# Fitting a minibinder to a Legionella metal-binding protein

The surface this binder covered lay on a metal-binding protein from Legionella israelensis. A short, exposed strand ran through its middle, with a helical stretch on either side, and greasy side chains sat among several acidic ones. The binder was a 78-residue minibinder that met this surface with strands and loops. All the structures and binding outcomes here came from computation, and none was measured.

Target sequence: MMRLNLKELVDKPEKLTTTIEIKDRLPVHITQSCSVQVTYHVEMIDDIYLVHLNTEAGLNICCLRCMREVVIPYKNSTSIAVCQNDVKAEQMLMNYECIVSPSAIIDLTEIVTDELHLYSSQYHLNSGECNVDFG

Starting binder: QGVFSKNVKQKDKDTKVKIDVEYDKKGTLPVLVYIRDTKKQSLRPYLGPIEAKLEDGILEFELPKDAKKFTVKAKLLQ

Folding the sequences together gives this model.
């Protein structure tokens, strides 16, 4: 489990990088636990924390088209406005995806795990490498 | 594969969600809906599969009245 305390991060100008091992609640097409590299930094804008996440991993998947195991690269970029309350979050929705956390603590592992469910590919990225042979 | 997002206001009474997409097809597509749960910071499957209509670059579907959160994402099921 990896949690970020945004109050401690907001005054740091450098991007920070950590590696998270994700074993629990993986999408079914990801066949092995994965090590995910997350680069993050936090800025303060108008009393909210804007969190920038860049995620990279090599994913072991079972391609749902050909049913073969393959390692594919995964990259994702997300920016999330972390707000103190619902009123502020509704204001910031014009520009950002929002989370409400009065303590300014977020669960990075859960965020990245959720993103794997949404954005990771269930197929070979290069269709030419996906040999569907029914013969 | 295709995931489309829209930020919605929690107080809107409209049960329809309309998302602009770059698609030149027309039809009815099954979607799995994810919602940012403000209490748990989670973005997990919330509703689905449900029917979404795609026409003129707009993906449209219905949510229950109390399902609105800050961010709604529709994942196409194919």
């Amino acid at each position: 489990m990896m949690r970020l305390n945004l109050k401690e991060l907001v005054d740091k100008p450098e991007k920070l990088t950590t590696t998270i091992e994700i074993k629990d609640r993986l999408p079914v097409h990801i066949t092995q636990s994965c090590s995910v590299q997350v680069t993050y930094h936090v800025e303060m804008i108008d009393d909210i924390y804007l969190v920038h996440l860049n995620t990279e991993a090599g994913l072991n998947i079972c391609c749902l088209r050909c049913m073969r195991e393959v390692v594919i690269p995964y990259k994702n970029s997300t920016s999330i406005a972390v707000c103190q309350n619902d009123v502020k979050a509704e204001q910031m929705l014009m520009n950002y995806e929002c989370i409400v956390s009065p303590s300014a603590i977020i669960d990075l592992t859960e965020i990245v795990t959720d993103e794997l469910h949404l954005y990771s590919s269930q197929y070979h990225l290069n269709s030419g490498e996906c040999n569907v042979d029914f013969g | 594969q295709g995931v489309f997002s829209k930020n919605v206001k929690q107080k809107d009474k409209d049960t329809k969600v309309k998302i602009d997409v770059e698609y030149d097809k027309k039809g009815t597509l099954p979607v799995l809906v994810y919602i940012r749960d403000t209490k748990k910071q989670s973005l997990r499957p919330y509703l689905g599969p449900i029917e979404a209509k795609l026409e003129d670059g707009i993906l449209e579907f219905e949510l229950p009245k109390d399902a609105k959160k800050f961010t709604v994402k529709a994942k196409l099921l194919q």

Each step made one or more swaps in the parent, the best design up to that point, and was judged against it.

## The binder's strands

Step 1 combined V3->I, N7->E and R36->D. In the parent, V3 rested against the target's L118 and Y119, while N7 touched L93 and hydrogen-bonded to the backbone of L93 and Y96. R36 lay over the target's E97 and I99, forming a salt bridge with E97.

The variant was a far poorer predicted binder, and it could not be placed reliably on the target. Putting an acid where arginine had paired with E97 plausibly hurt, as might bringing glutamate up to the target's backbone, but neither was tested alone.

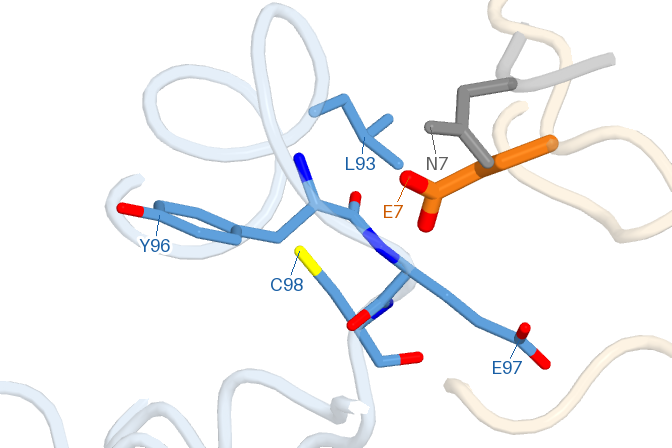
N7->E, overlaid on the parent's pose near target L93, Y96, E97 and C98, with the old side chain gray, the new one orange and target residues blue. Each close-up shows one of several predicted models, with close polar atoms joined by dashes; the discussion ignores those that don't recur across predictions.

Step 2 made Y34->M, R36->W and K75->R. The binder's Y34 had leaned on target L118, R36 had paired with E97, and K75 had hydrogen-bonded to the backbone of H117.

This too was a much poorer predicted binder, with no trustworthy placement. Tryptophan cannot form arginine's salt bridge and needs more room, although the other two swaps may have shared the blame.

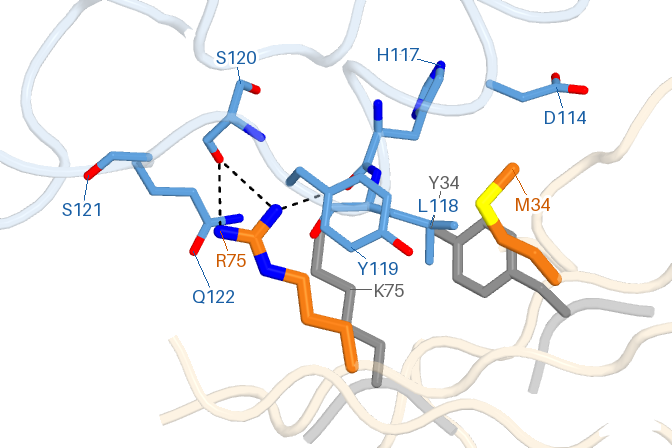
K75->R and Y34->M beside target D114, H117, L118 and Y119.

## Loops along the central strand and its flanking helices

Step 3 was T38->V, in a binder loop where threonine only grazed the target's D86 and V100.

The swap gave a better predicted binder and became the parent. V38 nestled among target A89, L93, C98 and V100, and its backbone hydrogen-bonded to that of V100. Valine has nearly threonine's shape, with a methyl in place of the hydroxyl, so it probably suited this nonpolar hollow and let the loop settle against the strand.

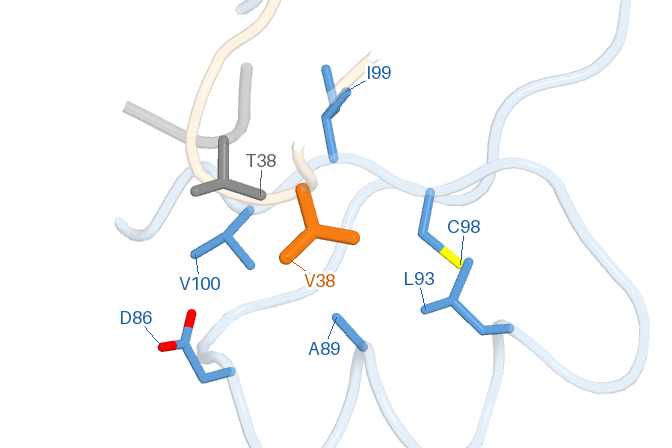
T38->V among target D86, A89, L93, C98, I99 and V100.

Step 4 tried L43->M. The leucine, another loop residue, touched target D114 and hydrogen-bonded to it through its own backbone.

Methionine made a better predicted binder and was carried forward. It kept the same contacts, while the binder's R36 eased away from E97 without losing the salt bridge. A more flexible side chain may have fitted more comfortably, but the contacts did not explain the gain.

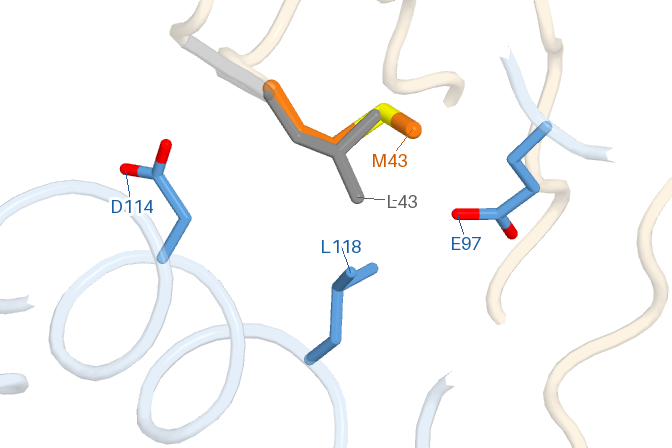
L43->M near target E97, D114 and L118.

Step 5 turned to K69->L, where the binder's lysine lay against E90 and L93 on a target helix.

Predicted binding was about the same, and the parent stayed. Leucine touched the same two residues, and elsewhere the binder's R44 lost its salt bridge to D114. The lysine's charge seemed to matter little here.

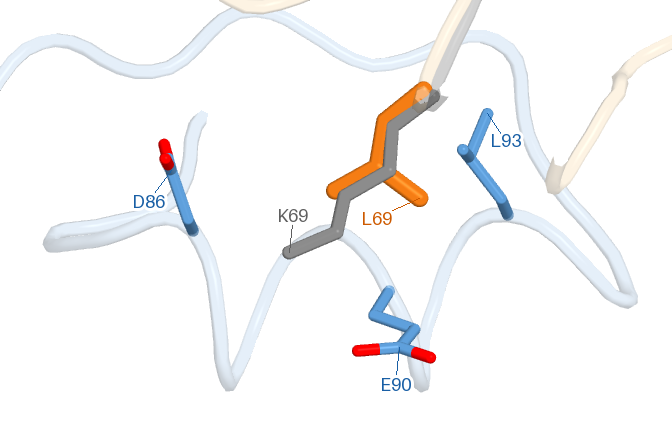
K69->L facing target D86, E90 and L93.

Step 6 brought together D14->S, S42->R and K65->V. Neither D14 nor K65 had any lasting contact with the target, and S42 merely brushed D114.

The result was a better predicted binder, and all three swaps joined the parent. R42 formed a salt bridge with target D114 and lay against E110 and R25, despite R25's like charge. The binder's R44 gave up its contacts with R25 and E110, and K9 gained one with M94. Since S14 and V65 stayed clear of the target, R42 was the likeliest contributor, though it was never isolated.

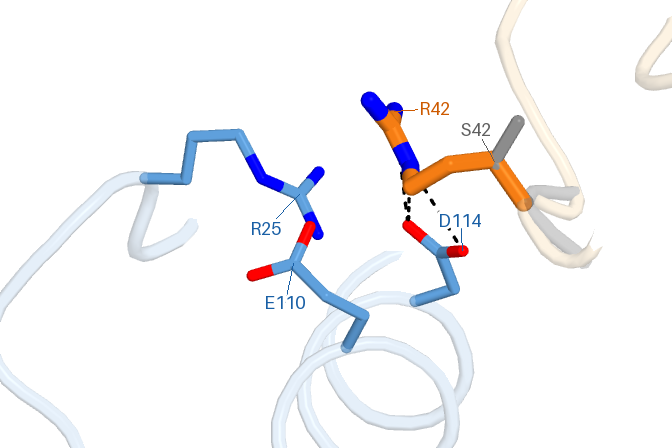
S42->R beside target R25, E110 and D114.

## Lysines facing E97 and E90

Step 7 was K73->R. From a binder strand, this lysine made a salt bridge with target E97, touched L118 and hydrogen-bonded to Y119.

Although the charge was preserved, the variant was a poorer predicted binder. Arginine kept all three interactions, but the rest of the interface shifted. R36 gained a salt bridge to D114 and M43 reached L118, while R42 no longer lay snugly against E110 and D114, and K9 left M94. The larger head group may have been accommodated at its neighbours' expense.

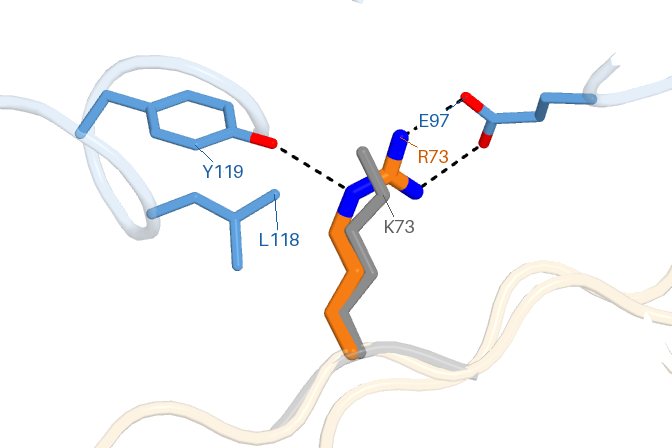
K73->R with target E97, L118 and Y119.

Step 8 made K69->G, removing a side chain that in the current parent rested on target E90.

Glycine yielded a poorer predicted binder. It only skimmed L93, and although the binder's K68 moved onto E90, K9 lost touch with L93 and M94. Since leucine had been tolerated, the cost probably came from having no side chain, or from a looser loop.

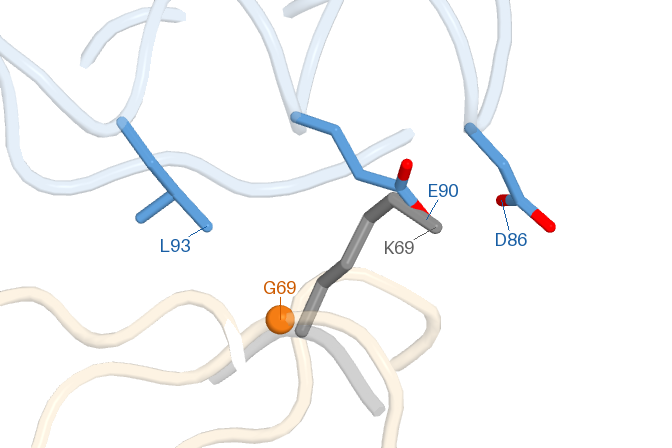
K69->G near target D86, E90 and L93.

Step 9 replaced the same E90-facing lysine through K69->H.

This was neither a better nor a poorer predicted binder, so lysine remained. Histidine touched target D86, E90 and L93 and hydrogen-bonded to D86, but the binder's K39 lost its salt bridge to that aspartate. One interaction with D86 may simply have replaced another.

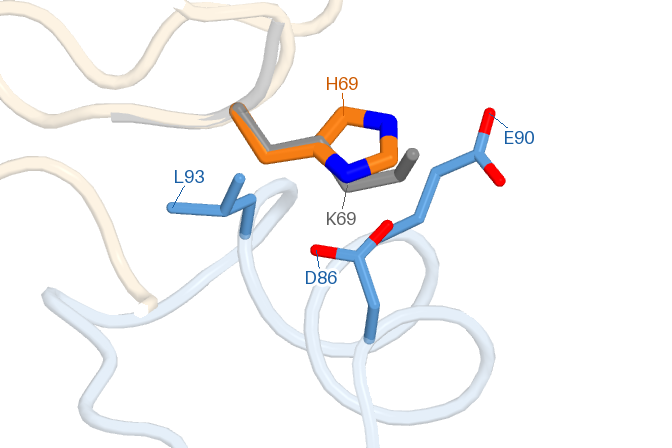
K69->H alongside target D86, E90 and L93.

## Around D114, V100 and D86

Step 10 combined R42->S, M43->A and K75->N. R42 had lain against target R25 and E110 and paired with D114, which M43 also touched and bonded through its backbone. K75 had contacted L118 and the backbone of H117.

The variant was a far poorer predicted binder, and it sat on the target in a different pose. S42 made no lasting contact, A43 faintly touched target R3 and D107, and N75 shifted to Y119 and the backbone of L118. Shortening three side chains around one helix probably removed too much of what held the binder in position.

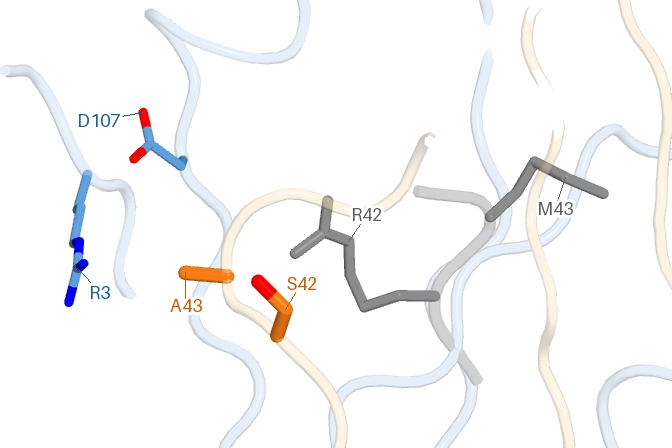
R42->S and M43->A, with the parent overlaid on the new pose and target R3 and D107 drawn.

Step 11 was V38->A, at the valine seated among target A89, L93, C98 and V100.

A poorer predicted binder resulted. Alanine preserved the backbone hydrogen bond to V100 but lost the packing against all four residues, and the binder's K9 came away from L93 and M94. The backbone bond alone was apparently no substitute for filling the hollow.

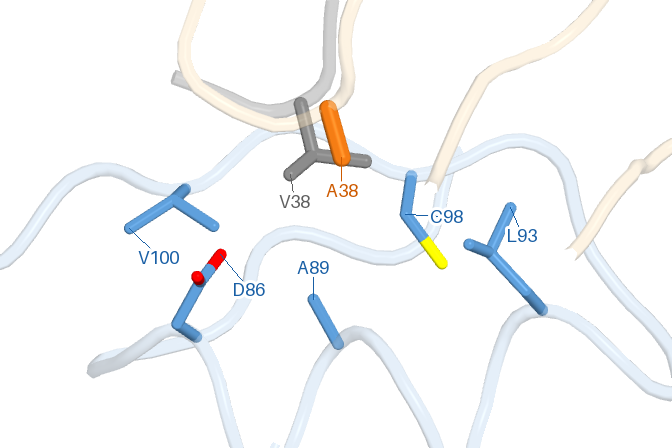
V38->A amid target D86, A89, L93, C98 and V100.

Step 12 tried K69->R, again at the lysine resting on target E90.

Predicted binding held about level, and the swap was not kept. Arginine formed salt bridges with both D86 and E90 and touched L93. Charge pairs near the edge of an interface compete with water, which may be why these brought no clear gain.

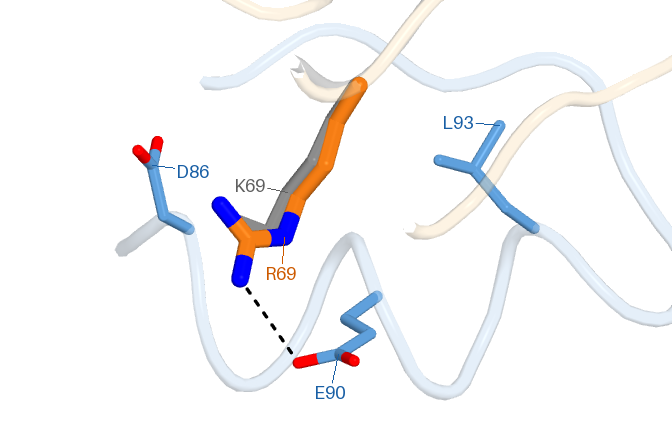
K69->R next to target D86, E90 and L93.

Step 13 made N7->P, K39->R and Q41->M. N7 had hydrogen-bonded to the target backbone at L93 and Y96, and K39 had paired with D86. Q41 had lain on I99 and I106 while bonding to the backbone of I105 and D107.

Together they produced a much poorer predicted binder. R39 kept the salt bridge, P7 touched L93 and M94, and M41 touched I99, I106 and D107, but the hydrogen bonds from positions 7 and 41 were gone. Losing both side-chain amides was a likely cause, and proline may also have distorted its strand.

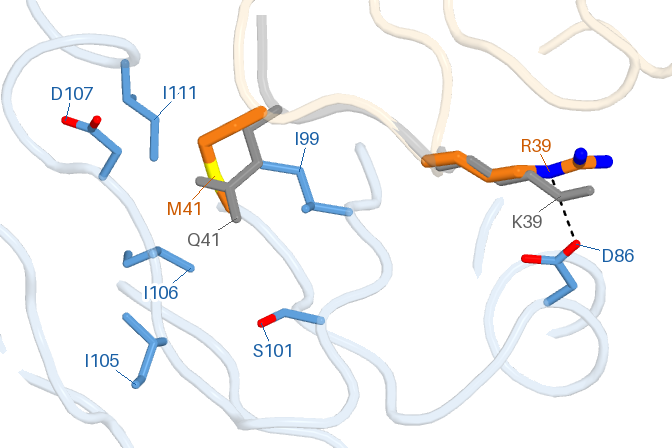
Q41->M and K39->R, with target D86, I99, S101, I105, I106, D107 and I111.

## Between L93 and Y119

Step 14 grouped Y34->M, T71->I and K73->H, all on binder strands. Y34 had touched target L118, T71 had touched E97, and K73 had linked E97, L118 and Y119.

This was a far poorer predicted binder. M34 reached H117 as well as L118, and I71 reached L93 as well as E97. H73 still touched L118, but offered E97 only a hydrogen bond and no longer bonded to Y119. The binder's N7 also lost its bond to Y96. Weaker polar pairing may have outweighed the added packing, though no single swap could be blamed.

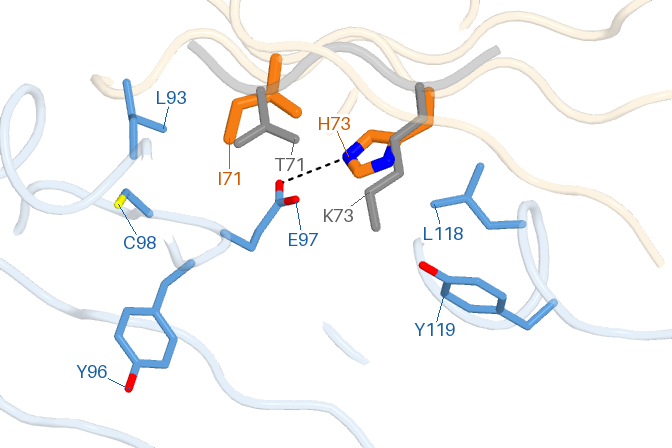
K73->H and T71->I near target L93, Y96, E97, C98, L118 and Y119.

Step 15 was V38->M, in the hollow where valine met target A89, L93, C98 and V100.

Methionine made a poorer predicted binder. It kept A89, V100 and the backbone bond, but traded L93 and C98 for the acidic D86. Taken with threonine and alanine, this suggested that the site favored a compact, branched, nonpolar side chain.

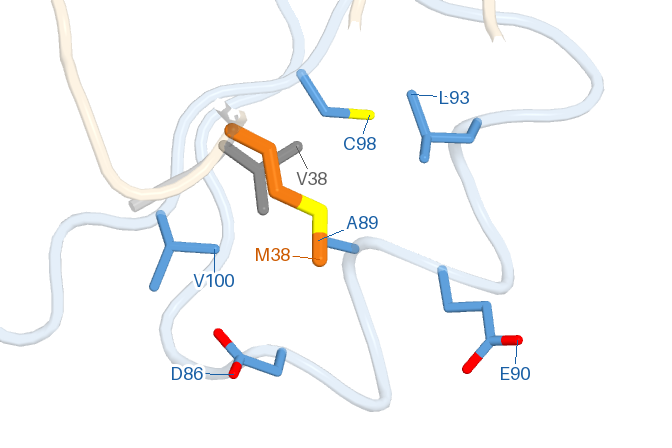
V38->M among target D86, A89, E90, L93, C98 and V100.

Step 16 combined V38->A, K39->R and K69->R. In the parent, these residues respectively filled the hollow by target V100, paired with D86 and rested on E90.

The combination was a far poorer predicted binder. A38 retained only its backbone bond, R39 still paired with D86, and R69 made a salt bridge with E90 and bonded to the backbone of D86. Alone, V38->A had been harmful and K69->R neutral, so the steeper drop may have reflected K39->R or an interplay among the swaps.

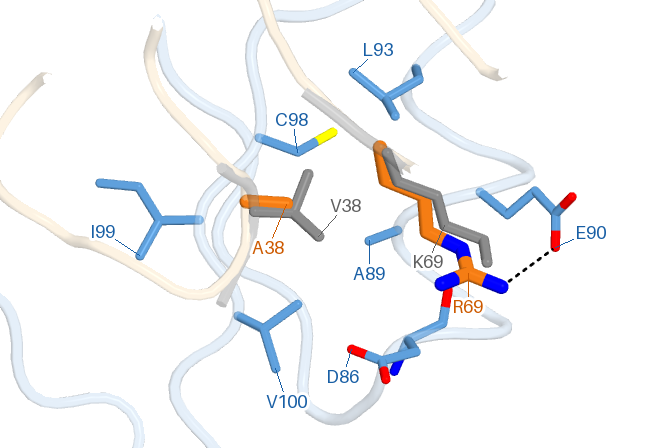
V38->A and K69->R with target D86, A89, E90, L93, C98, I99 and V100.

Step 17 was K73->W, at the lysine contacting target E97, L118 and Y119.

Tryptophan gave a much poorer predicted binder, for which no dependable placement emerged. It has no charge to offer E97, and its ring was probably too bulky for a site where even arginine had fared worse than lysine.

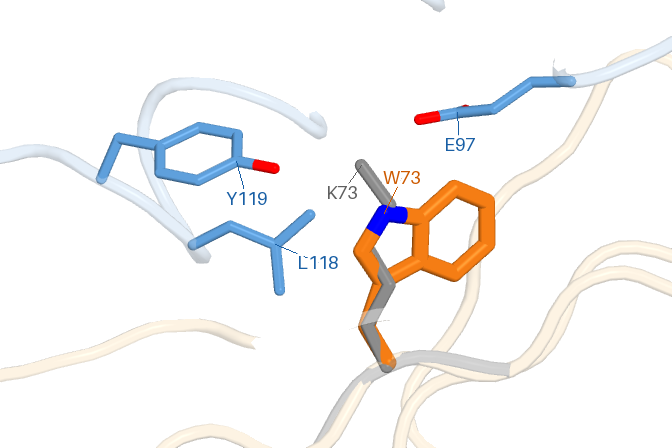
K73->W, overlaid on the parent's pose beside target E97, L118 and Y119.

## What this target wants from a binder

The best design was the one from step 6, carrying D14->S, T38->V, S42->R, L43->M and K65->V. It was a far better predicted binder than the start, with a confidently modelled interface.

Final binder: QGVFSKNVKQKDKSTKVKIDVEYDKKGTLPVLVYIRDVKKQRMRPYLGPIEAKLEDGILEFELPVDAKKFTVKAKLLQ

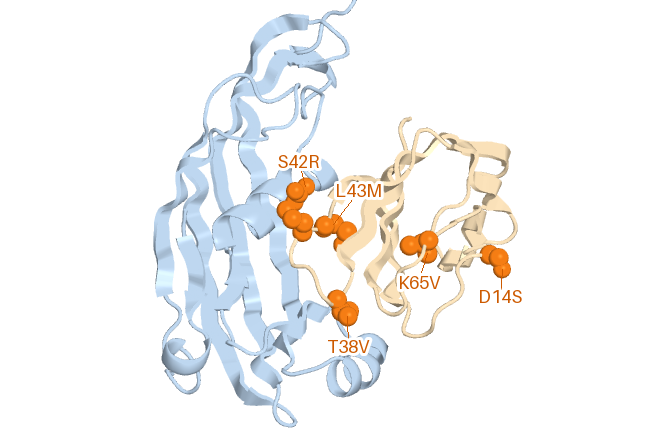
The whole final complex, with the target pale blue, the binder pale orange and the side chains that differ from the start as orange spheres.

The predictions favored valine at binder position 38, filling the hollow of target A89, L93, C98 and V100 while its backbone paired with the strand. They favored lysine at 73, between E97, L118 and Y119, and methionine over leucine at 43, beside D114. Position 69 accepted varied side chains but fared worse as glycine.

Evidence from grouped swaps was less direct. It favored positive residues at 36 and 42, facing target E97 and D114, and amides at 7 and 41 to bond with the target's backbone. The binder's V3, Y34 and K75 covered the L118 end, and K39 paired with D86.

The predictions argued against shrinking or lengthening residue 38, enlarging residue 73, and shortening the side chains around D114 together. Extra contacts at the edge brought no clear benefit and did not make up for an emptied hollow.